# Side-chain changes in an antibody against a MoaD/ThiS family protein

Target, a MoaD/ThiS family protein from Myxococcia: MKVTVELFGPQRERAGQGRLVLELPAGATVADAIRGAGLVDRVDLWVLVDGRRATRDSALADGARLTFFSPVGGG

Starting antibody Fv: VH: EVQLQQSGPVLVKPGASVKISCKASGYTFTDYAIHWVRQSNGKSLEWIGRIFIQINLISYKHNFKDKASLTVDKSSSTAYMELHSLTSEDSAVYYCARGVYDYWGQGTTLTVSS VL: QAVVTQESALTTSPGETVTLTCRSSTGFGAEDNYLNWVQEKPDHLFTGLIAGTINRLPGVPARFSGSLIGDKAALTITGAQTEDEAIYFCALMTPDPSVFGGGTKLTVL

Backbone model:
């Protein structure tokens, strides 16, 4: 399945990109998307799925839109 | 050099609305969240809400969802909090704070008096 | 929602090491629980000290450090100074609501 990730602030810097399209196995989770983006799971990595709060074990649907940001803000 | 300059003290009657401003300088305004916090008698801090400007994500403490409205004006680097239906229990000093609470405004004293 | 609890007051002396603690009713092990320490000086001056449990913010004296000790977050002042007399808040930030602790009044005598 494919998901789109937008990355802001420290997450953009760490990933080296502001936007990614990830190819993930069926049944993949937010945790899988974090790894797929080349990021380490940290307390300063905050995630939205389709504009809503999600946990690391939340399952992703095909075409999901993820936002990776930080407690500092969008920058 | 980072500064958050808040609007001056306000005295109003119960039932009024007020809009408090927080003008940011010395940094890229849209790169940081803005929080609003109040301090009442007894020195406790109560978080009111937060705006993540770039992603336009606004969160409120549950009891402030109908009390407060958070907005920004990116062109003037200014955050606003409007408070509605004021009562004497809303009398406090209101602060804006940046990001991970690293810089704070000087505070805005709100007095609601019958 | 989370309740954040701190000691109401502590007393120390110049040169001593003092540790302030902070406990959350939901714990600090969640992947998106971001803990901060803030100082209020007597003239209503608020300054951030620690972000993300351990990270000292720029310009903060090296005597301030943050850590986890058991199920508590801790702010340690190694070699307290008289100007460290202040109220210290811990704050738990989440992607949803954030919560402040009640604050610890530190007296340095």
């Amino acid at each position: 399945m494919k998901v789109t990730v937008e990355l802001f602030g420290p997450q953009r810097e760490r990933a080296g990109q502001g936007r990614l399209v990830l190819e993930l196995p069926a049944g993949a989770t937010v945790a899988d998307a974090i790894r797929g983006a080349g990021l380490v799971d940290r307390v300063d990595l905050w995630v939205l799925v389709d504009g809503r709060r999600a946990t690391r074990d939340s399952a992703l649907a095909d075409g999901a839109r993820l936002t990776f940001f930080s407690p500092v803000g969008g920058g | 050099e980072v500064q958050l300059q808040q609007s001056g003290p306000v005295l109003v009657k119960p039932g009024a609305s007020v809009k408090i401003s927080c003008k940011a300088s010395g940094y890229t305004f849209t790169d940081y969240a803005i929080h609003w916090v109040r301090q009442s008698n007894g020195k406790s801090l109560e978080w009111i809400g937060r705006i993540f400007i770039q992603i336009n994500l606004i969160s409120y403490k549950h009891n402030f969802k109908d009390k407060a409205s958070l907005t920004v004006d990116k062109s003037s680097s200014t955050a606003y909090m409007e408070l509605h239906s004021l009562t004497s229990e809303d009398s406090a000093v209101y602060y804006c704070a940046r990001g991970v609470y690293d810089y704070w405004g000087q505070g805005t004293t709100l007095t609601v008096s019958s | 929602q989370a309740v954040v609890t701190q000691e109401s007051a502590l007393t120390t002396s110049p040169g001593e090491t003092v540790t302030l603690t902070c406990r959350s009713s939901t714990g600090f092990g969640a992947e998106d629980n971001y803990l901060n320490w803030v100082q209020e000086k007597p003239d209503h001056l608020f300054t951030g000290l620690i972000a993300g449990t351990i990270n000292r913010l720029p310009g903060v004296p090296a005597r301030f450090s943050g850590s986890l000790i058991g199920d508590k977050a801790a702010l340690t002042i190694t070699g307290a100074q008289t100007e460290d007399e202040a109220i210290y808040f811990c704050a738990l930030m989440t992607p949803d609501p954030s919560v402040f602790g009640g604050g610890t009044k530190l007296t340095v005598l």

HC and LC mark the antibody's heavy and light chains, each numbered sequentially, and residues without either label belong to the target. Every structure and every effect on binding described here came from computation, with none measured experimentally.

The site combined a strand surface, including Phe8, Trp46, Leu48 and Phe69, with loops bearing Val43, Asp44, Arg53 and Arg56, and the tail from Pro71 to Gly75. In the starting model, HC Phe52, HC Ile55 and HC Leu57 covered hydrophobic strand residues, while HC Tyr32 and HC Val100 met Val72. The light chain approached Trp46 and the surrounding loops. Each mutant was compared with the working design, meaning the best one up to that point.

## 1. LC Pro95Ile

LC Pro95, in CDR-L3, rested against the target's Trp46. With isoleucine in its place, predicted affinity rose, and the mutant became the working design.

LC Ile95 kept Trp46 and also reached Leu48 and Arg53. Some packing disappeared elsewhere, including that of HC Leu57 against Leu48. The longer, branched hydrocarbon probably covered this patch better than proline's compact ring, since even arginine offers a nonpolar stem to lean on.

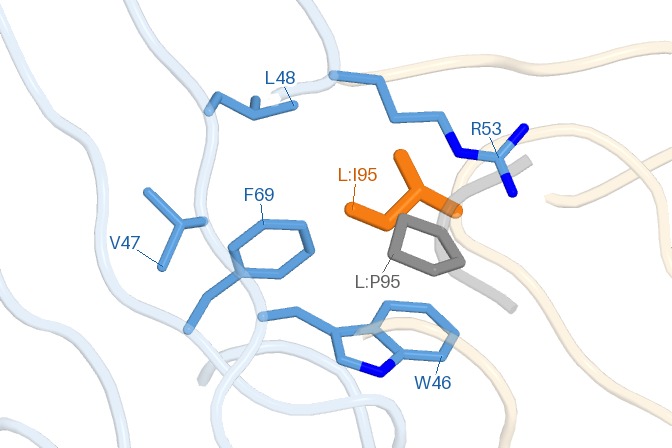
LC Pro95Ile, with the old side chain in gray, the new one in orange, and target Trp46, Val47, Leu48, Arg53 and Phe69 in blue. Only one of the repeated predictions is pictured each time, with dashes for its possible hydrogen bonds; the description keeps to bonds found in a majority of the models.

## 2. LC Thr94Ala

The neighboring LC Thr94 only grazed Trp46 and Arg53. Trimming it to alanine was predicted to weaken binding, so threonine stayed.

Alanine still brushed Trp46, and the backbone of LC Asp96 gained a hydrogen bond to Arg53. These small differences did not explain the loss. Threonine's branch or hydroxyl may have helped shape the loop.

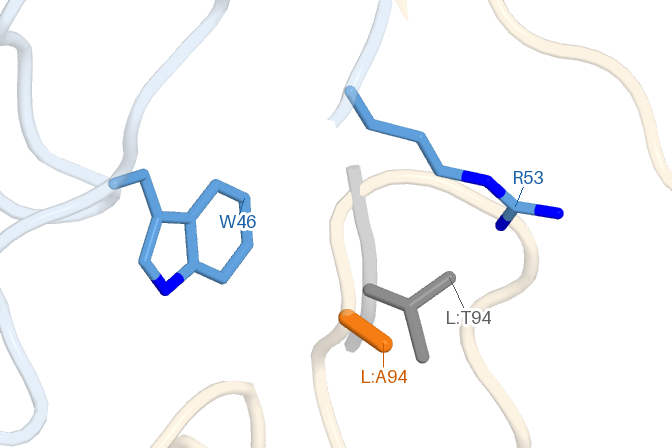
LC Thr94Ala beside target Trp46 and Arg53.

## 3. LC Asp96Trp

LC Asp96, also in CDR-L3, formed a salt bridge with Arg53. The tryptophan mutant came out behind in the prediction and was set aside.

The indole lay against Arg53, the salt bridge was gone, and LC Asp32 lost its packing against Trp46. Tryptophan often pairs well with arginine, but here its bulk may have disturbed the neighboring contacts.

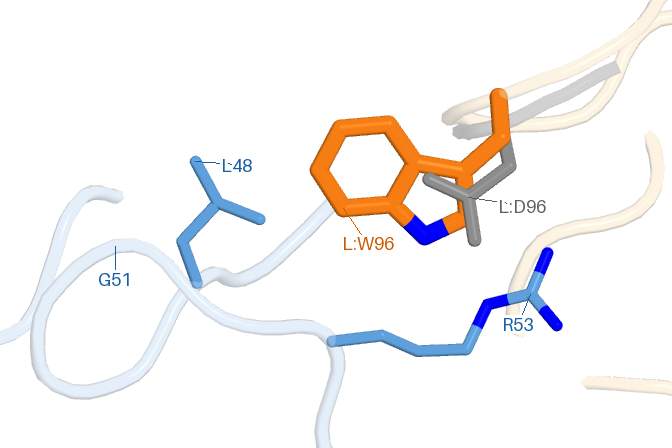
LC Asp96Trp with target Leu48, Gly51 and Arg53.

## 4. LC Ile95Val

LC Ile95 touched Trp46, Leu48 and Arg53, and valine shortened it by one carbon. Predicted affinity fell, and isoleucine was retained.

Valine met Trp46, Arg53 and Phe69 but no longer Leu48, which HC Leu57 touched again. Both side chains are branched and hydrophobic, so the difference suggested that isoleucine's extra length filled the space more completely.

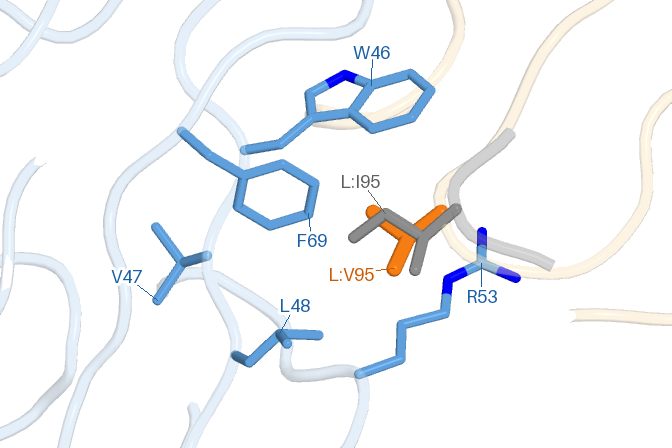
LC Ile95Val among target Trp46, Val47, Leu48, Arg53 and Phe69.

## 5. LC Asp32Tyr

In the working design, LC Asp32 of CDR-L1 leaned on Trp46 and made a salt bridge with Arg53. A change to tyrosine was expected to reduce affinity and was not kept.

Tyrosine contacted Trp46 and Ala54 and hydrogen-bonded to the backbones of Val47 and Ala54. These additions apparently did not compensate for removing the charge beside Arg53, or for having to accommodate a large ring.

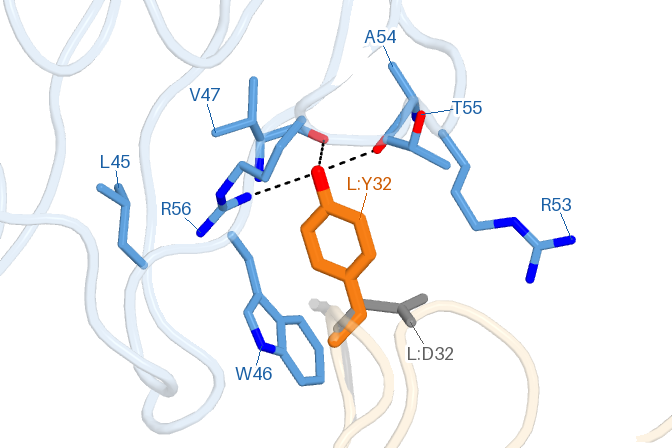
LC Asp32Tyr near target Trp46, Val47, Arg53, Ala54 and their neighbors.

## 6. HC Gly99Met

HC Gly99, in CDR-H3, made only glancing contact with Pro71 and Val72. Methionine at this position was predicted to weaken binding greatly, and glycine remained.

The new side chain pressed against Pro71, Val72 and Gly73, while the salt bridge from LC Asp96 to Arg53 disappeared. More contact did not mean a better fit. Glycine probably left room for the target's tail, or allowed a backbone shape that other residues adopt less easily.

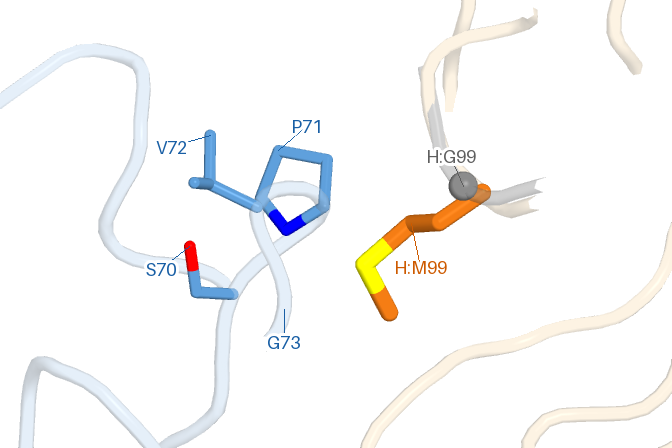
HC Gly99Met beside target Ser70, Pro71, Val72 and Gly73.

## 7. LC Ile95Asn

This change put a polar amide where LC Ile95 met Trp46, Leu48 and Arg53. Predicted affinity fell steeply, leaving the working design as it was.

Asparagine held on to Trp46 alone. LC Asp32 lost its packing against that ring, and LC Glu31 came near the like-charged Asp41, although HC Asp31 gained a backbone hydrogen bond with Gly74. An amide likely suited the patch poorly because it gives up water on burial and offers little nonpolar surface in return.

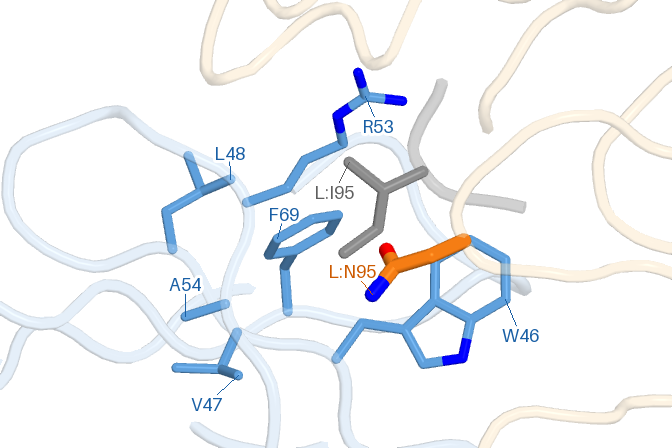
LC Ile95Asn with target Trp46, Leu48, Arg53 and nearby residues.

## 8. LC Tyr34Pro

LC Tyr34, in CDR-L1, lay against Val43, Asp44 and Pro71, bridging a target loop and the tail. The proline mutant came out far behind in the prediction and was discarded.

No reliable bound arrangement emerged, so its contacts could not be read. Losing the broad aromatic side chain was a plausible cause, and proline may also have distorted the backbone.

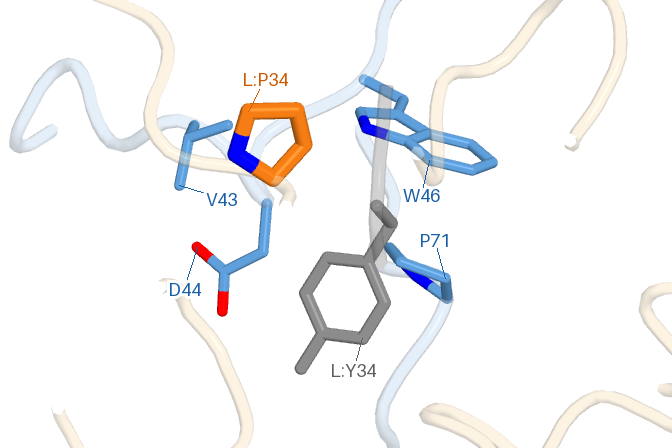
LC Tyr34Pro with target Val43, Asp44, Trp46 and Pro71.

## 9. LC Asp96Gly

Glycine removed the side chain through which LC Asp96 paired with Arg53. Predicted affinity was essentially unchanged, and aspartate stayed.

Glycine scarcely reached Arg53, so this salt bridge seemed to contribute little overall, perhaps because water competes well for such charges. That also made bulk a likelier explanation than lost charge for the earlier tryptophan result.

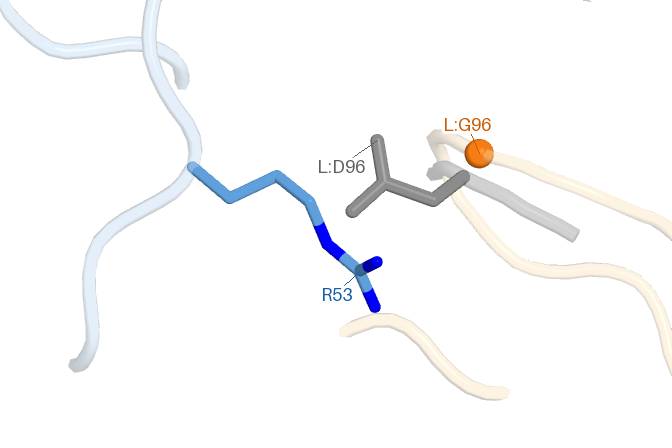
LC Asp96Gly beside target Arg53.

## 10. LC Met93Glu

LC Met93, in CDR-L3, sat against Trp46. Exchanging it for glutamate made no clear difference to predicted binding, and the change was not adopted.

Glutamate also touched Trp46, possibly through the methylene groups it shares with methionine. Elsewhere, LC Asp96 traded its salt bridge with Arg53 for a backbone hydrogen bond, and HC Gln54 regained Gly74. A flexible chain reaching the ring may have been sufficient here.

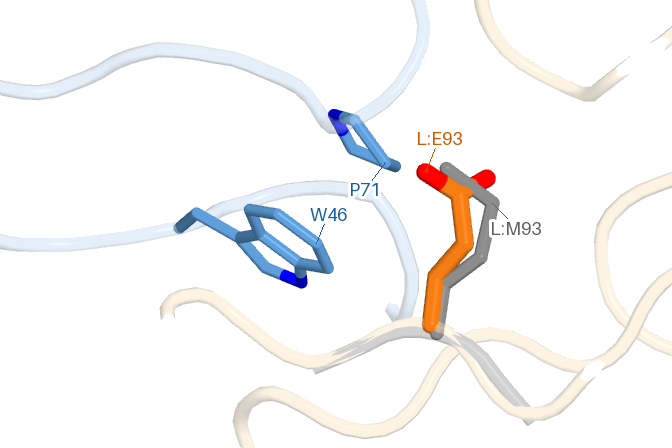
LC Met93Glu near target Trp46 and Pro71.

## 11. LC Ile95Gly

Here LC Ile95 lost the entire side chain that touched Trp46, Leu48 and Arg53. The change was expected to reduce affinity sharply, and isoleucine again remained.

The mutant could not be placed on the target with confidence. Glycine presumably left the patch uncovered and loosened the loop. Alongside proline, valine and asparagine, it pointed to a need for a substantial hydrophobic side chain.

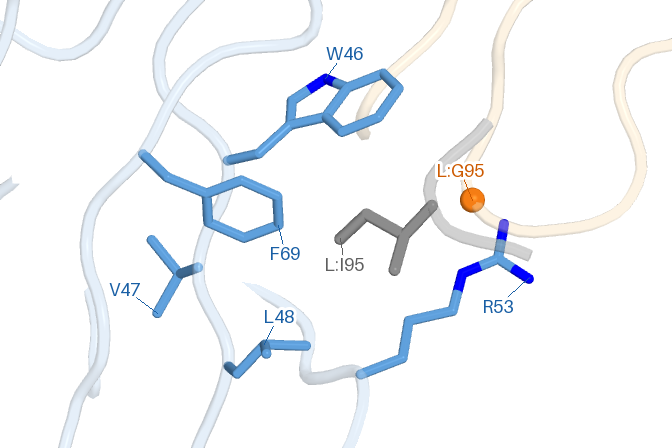
LC Ile95Gly laid onto the earlier design's pose, with target Trp46, Val47, Leu48, Arg53 and Phe69.

## 12. LC Tyr34Ile

Isoleucine replaced the ring that LC Tyr34 set against Val43, Asp44 and Pro71. A large fall in predicted affinity followed, so tyrosine was kept.

Isoleucine touched the same residues and Trp46 as well, so the list of partners did not account for the fall. Taken with the proline mutant, this suggested that tyrosine's flat shape, reach or hydroxyl mattered, and that nonpolar character alone was insufficient.

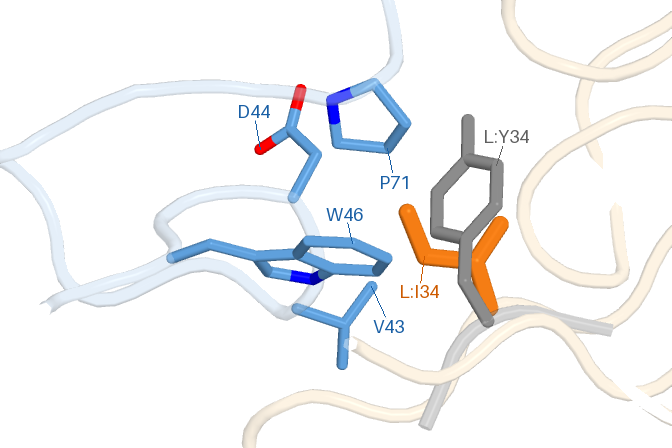
LC Tyr34Ile among target Val43, Asp44, Trp46 and Pro71.

## 13. LC Pro97Ala

LC Pro97, in CDR-L3, had no consistent contact with the target. Changing it to alanine was predicted to strengthen binding, and the working design now carried LC Pro95Ile + LC Pro97Ala.

Alanine made no lasting contact either, so any benefit was probably indirect. Releasing proline's backbone constraint may have let the loop present LC Ile95 and its neighbors more favorably.

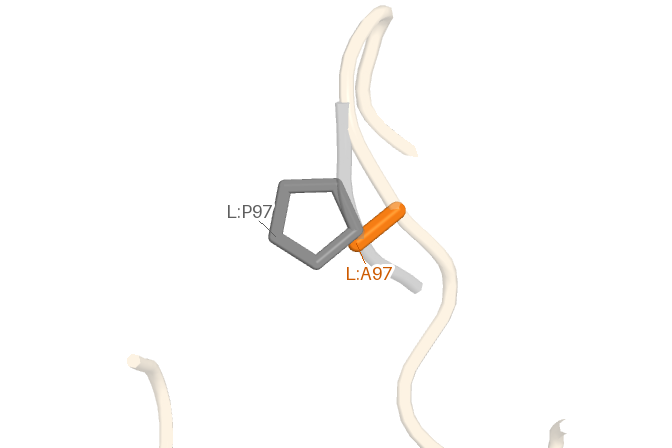
LC Pro97Ala, with no target residue close enough to be drawn.

## 14. LC Asp96Asn

In the updated working design, LC Asp96 still formed its salt bridge with Arg53. Asparagine, similar in shape but neutral, came out about level in the prediction and was not carried forward.

It made only faint contact with Arg53. As with glycine, the charge at this position appeared dispensable.

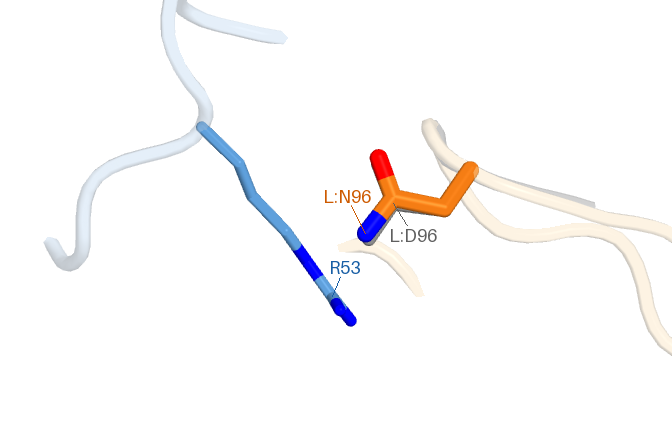
LC Asp96Asn beside target Arg53.

## 15. LC Asp96Glu

Glutamate lengthened LC Asp96, the partner of Arg53, by one methylene while preserving its charge. Predicted affinity held steady, and aspartate remained.

Glutamate kept the salt bridge and added packing against Arg53. LC Ile95 also regained Leu48, a contact missing from the updated working design's model. The position seemed indifferent to charge and modest differences in length, with only tryptophan predicted to carry a cost.

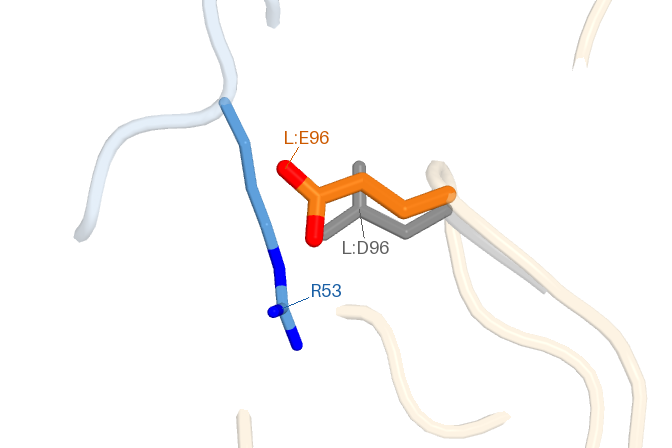
LC Asp96Glu beside target Arg53.

## 16. HC Gly99Pro

HC Gly99 lightly brushed Pro71 in the working design. With proline there, the mutant came out behind in the prediction and was dropped.

Proline contacted Val72, but HC Val100 lost Val72, HC Phe52 lost Pro71, and HC Leu57 lost Phe69. Gains elsewhere, including a hydrogen bond from HC Gln54 to the Gly75 backbone, evidently fell short. Like methionine, proline probably took up space or restricted a backbone that glycine left free.

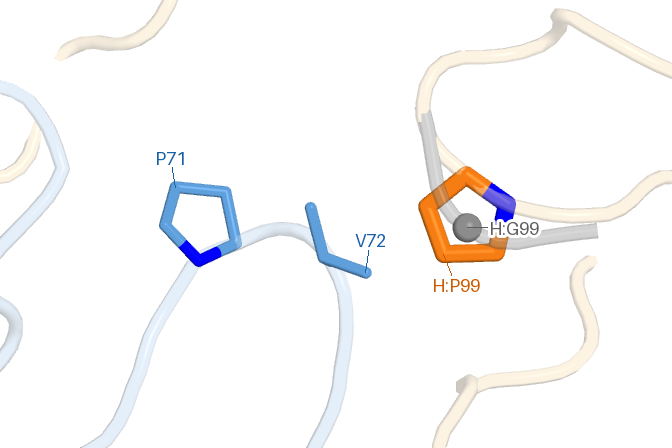
HC Gly99Pro beside target Pro71 and Val72.

## 17. HC Tyr32Ser

HC Tyr32, in CDR-H1, now lay along Gly73 and Gly74. Shrinking it to serine left predicted binding much the same, and tyrosine was retained.

Serine only skimmed those glycines. The glycine-rich end of the tail was probably too mobile, and offered too little surface, for an aromatic contact to count for much.

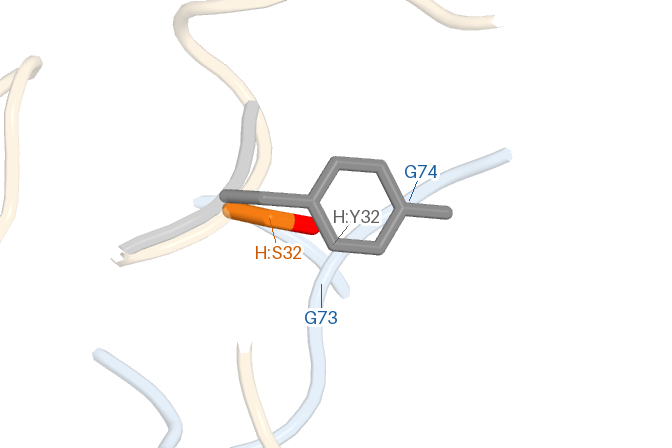
HC Tyr32Ser near target Gly73 and Gly74.

## The final design

The best design overall was LC Pro95Ile + LC Pro97Ala. It came out far ahead of the starting antibody in the prediction, with a confidently modelled interface.

Final sequence: VH: EVQLQQSGPVLVKPGASVKISCKASGYTFTDYAIHWVRQSNGKSLEWIGRIFIQINLISYKHNFKDKASLTVDKSSSTAYMELHSLTSEDSAVYYCARGVYDYWGQGTTLTVSS VL: QAVVTQESALTTSPGETVTLTCRSSTGFGAEDNYLNWVQEKPDHLFTGLIAGTINRLPGVPARFSGSLIGDKAALTITGAQTEDEAIYFCALMTIDASVFGGGTKLTVL

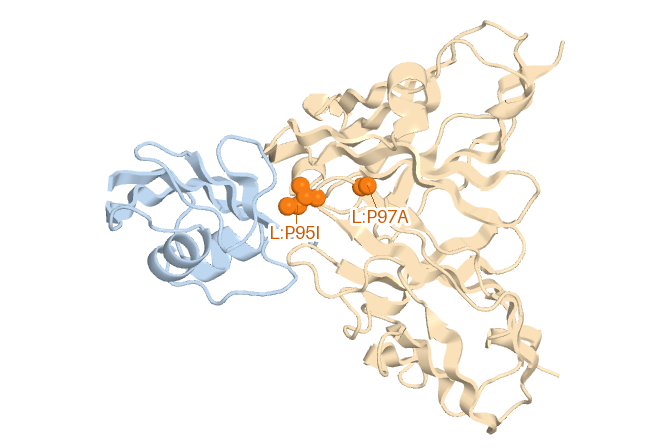
The whole final complex, with the target in pale blue, the antibody in pale orange, and the side chains of LC Pro95Ile + LC Pro97Ala as orange spheres.

## What the predictions favored for this target

The predictions favored close hydrophobic coverage around the target's Trp46. Isoleucine suited LC position 95 best among the residues tried, and in the final model it met Trp46, Arg53 and Phe69. HC Phe52, HC Ile55 and HC Leu57 covered the adjoining strand surface and HC Val100 held Val72, although none of these was varied.

They also favored tyrosine at LC position 34, against Val43, Asp44, Pro71 and Val72, and aspartate over tyrosine at LC position 32, beside Trp46 and Arg53. Loop shape appeared to matter too, with glycine preferred at HC position 99, threonine at LC position 94, and alanine over proline at LC position 97.

There was more freedom at LC positions 93 and 96 and HC position 32, but no predicted gain. The changes to avoid were a smaller or polar residue in place of LC Ile95, loss of the LC Tyr34 ring, added bulk or rigidity at HC Gly99, and large aromatics in place of LC Asp32 or LC Asp96.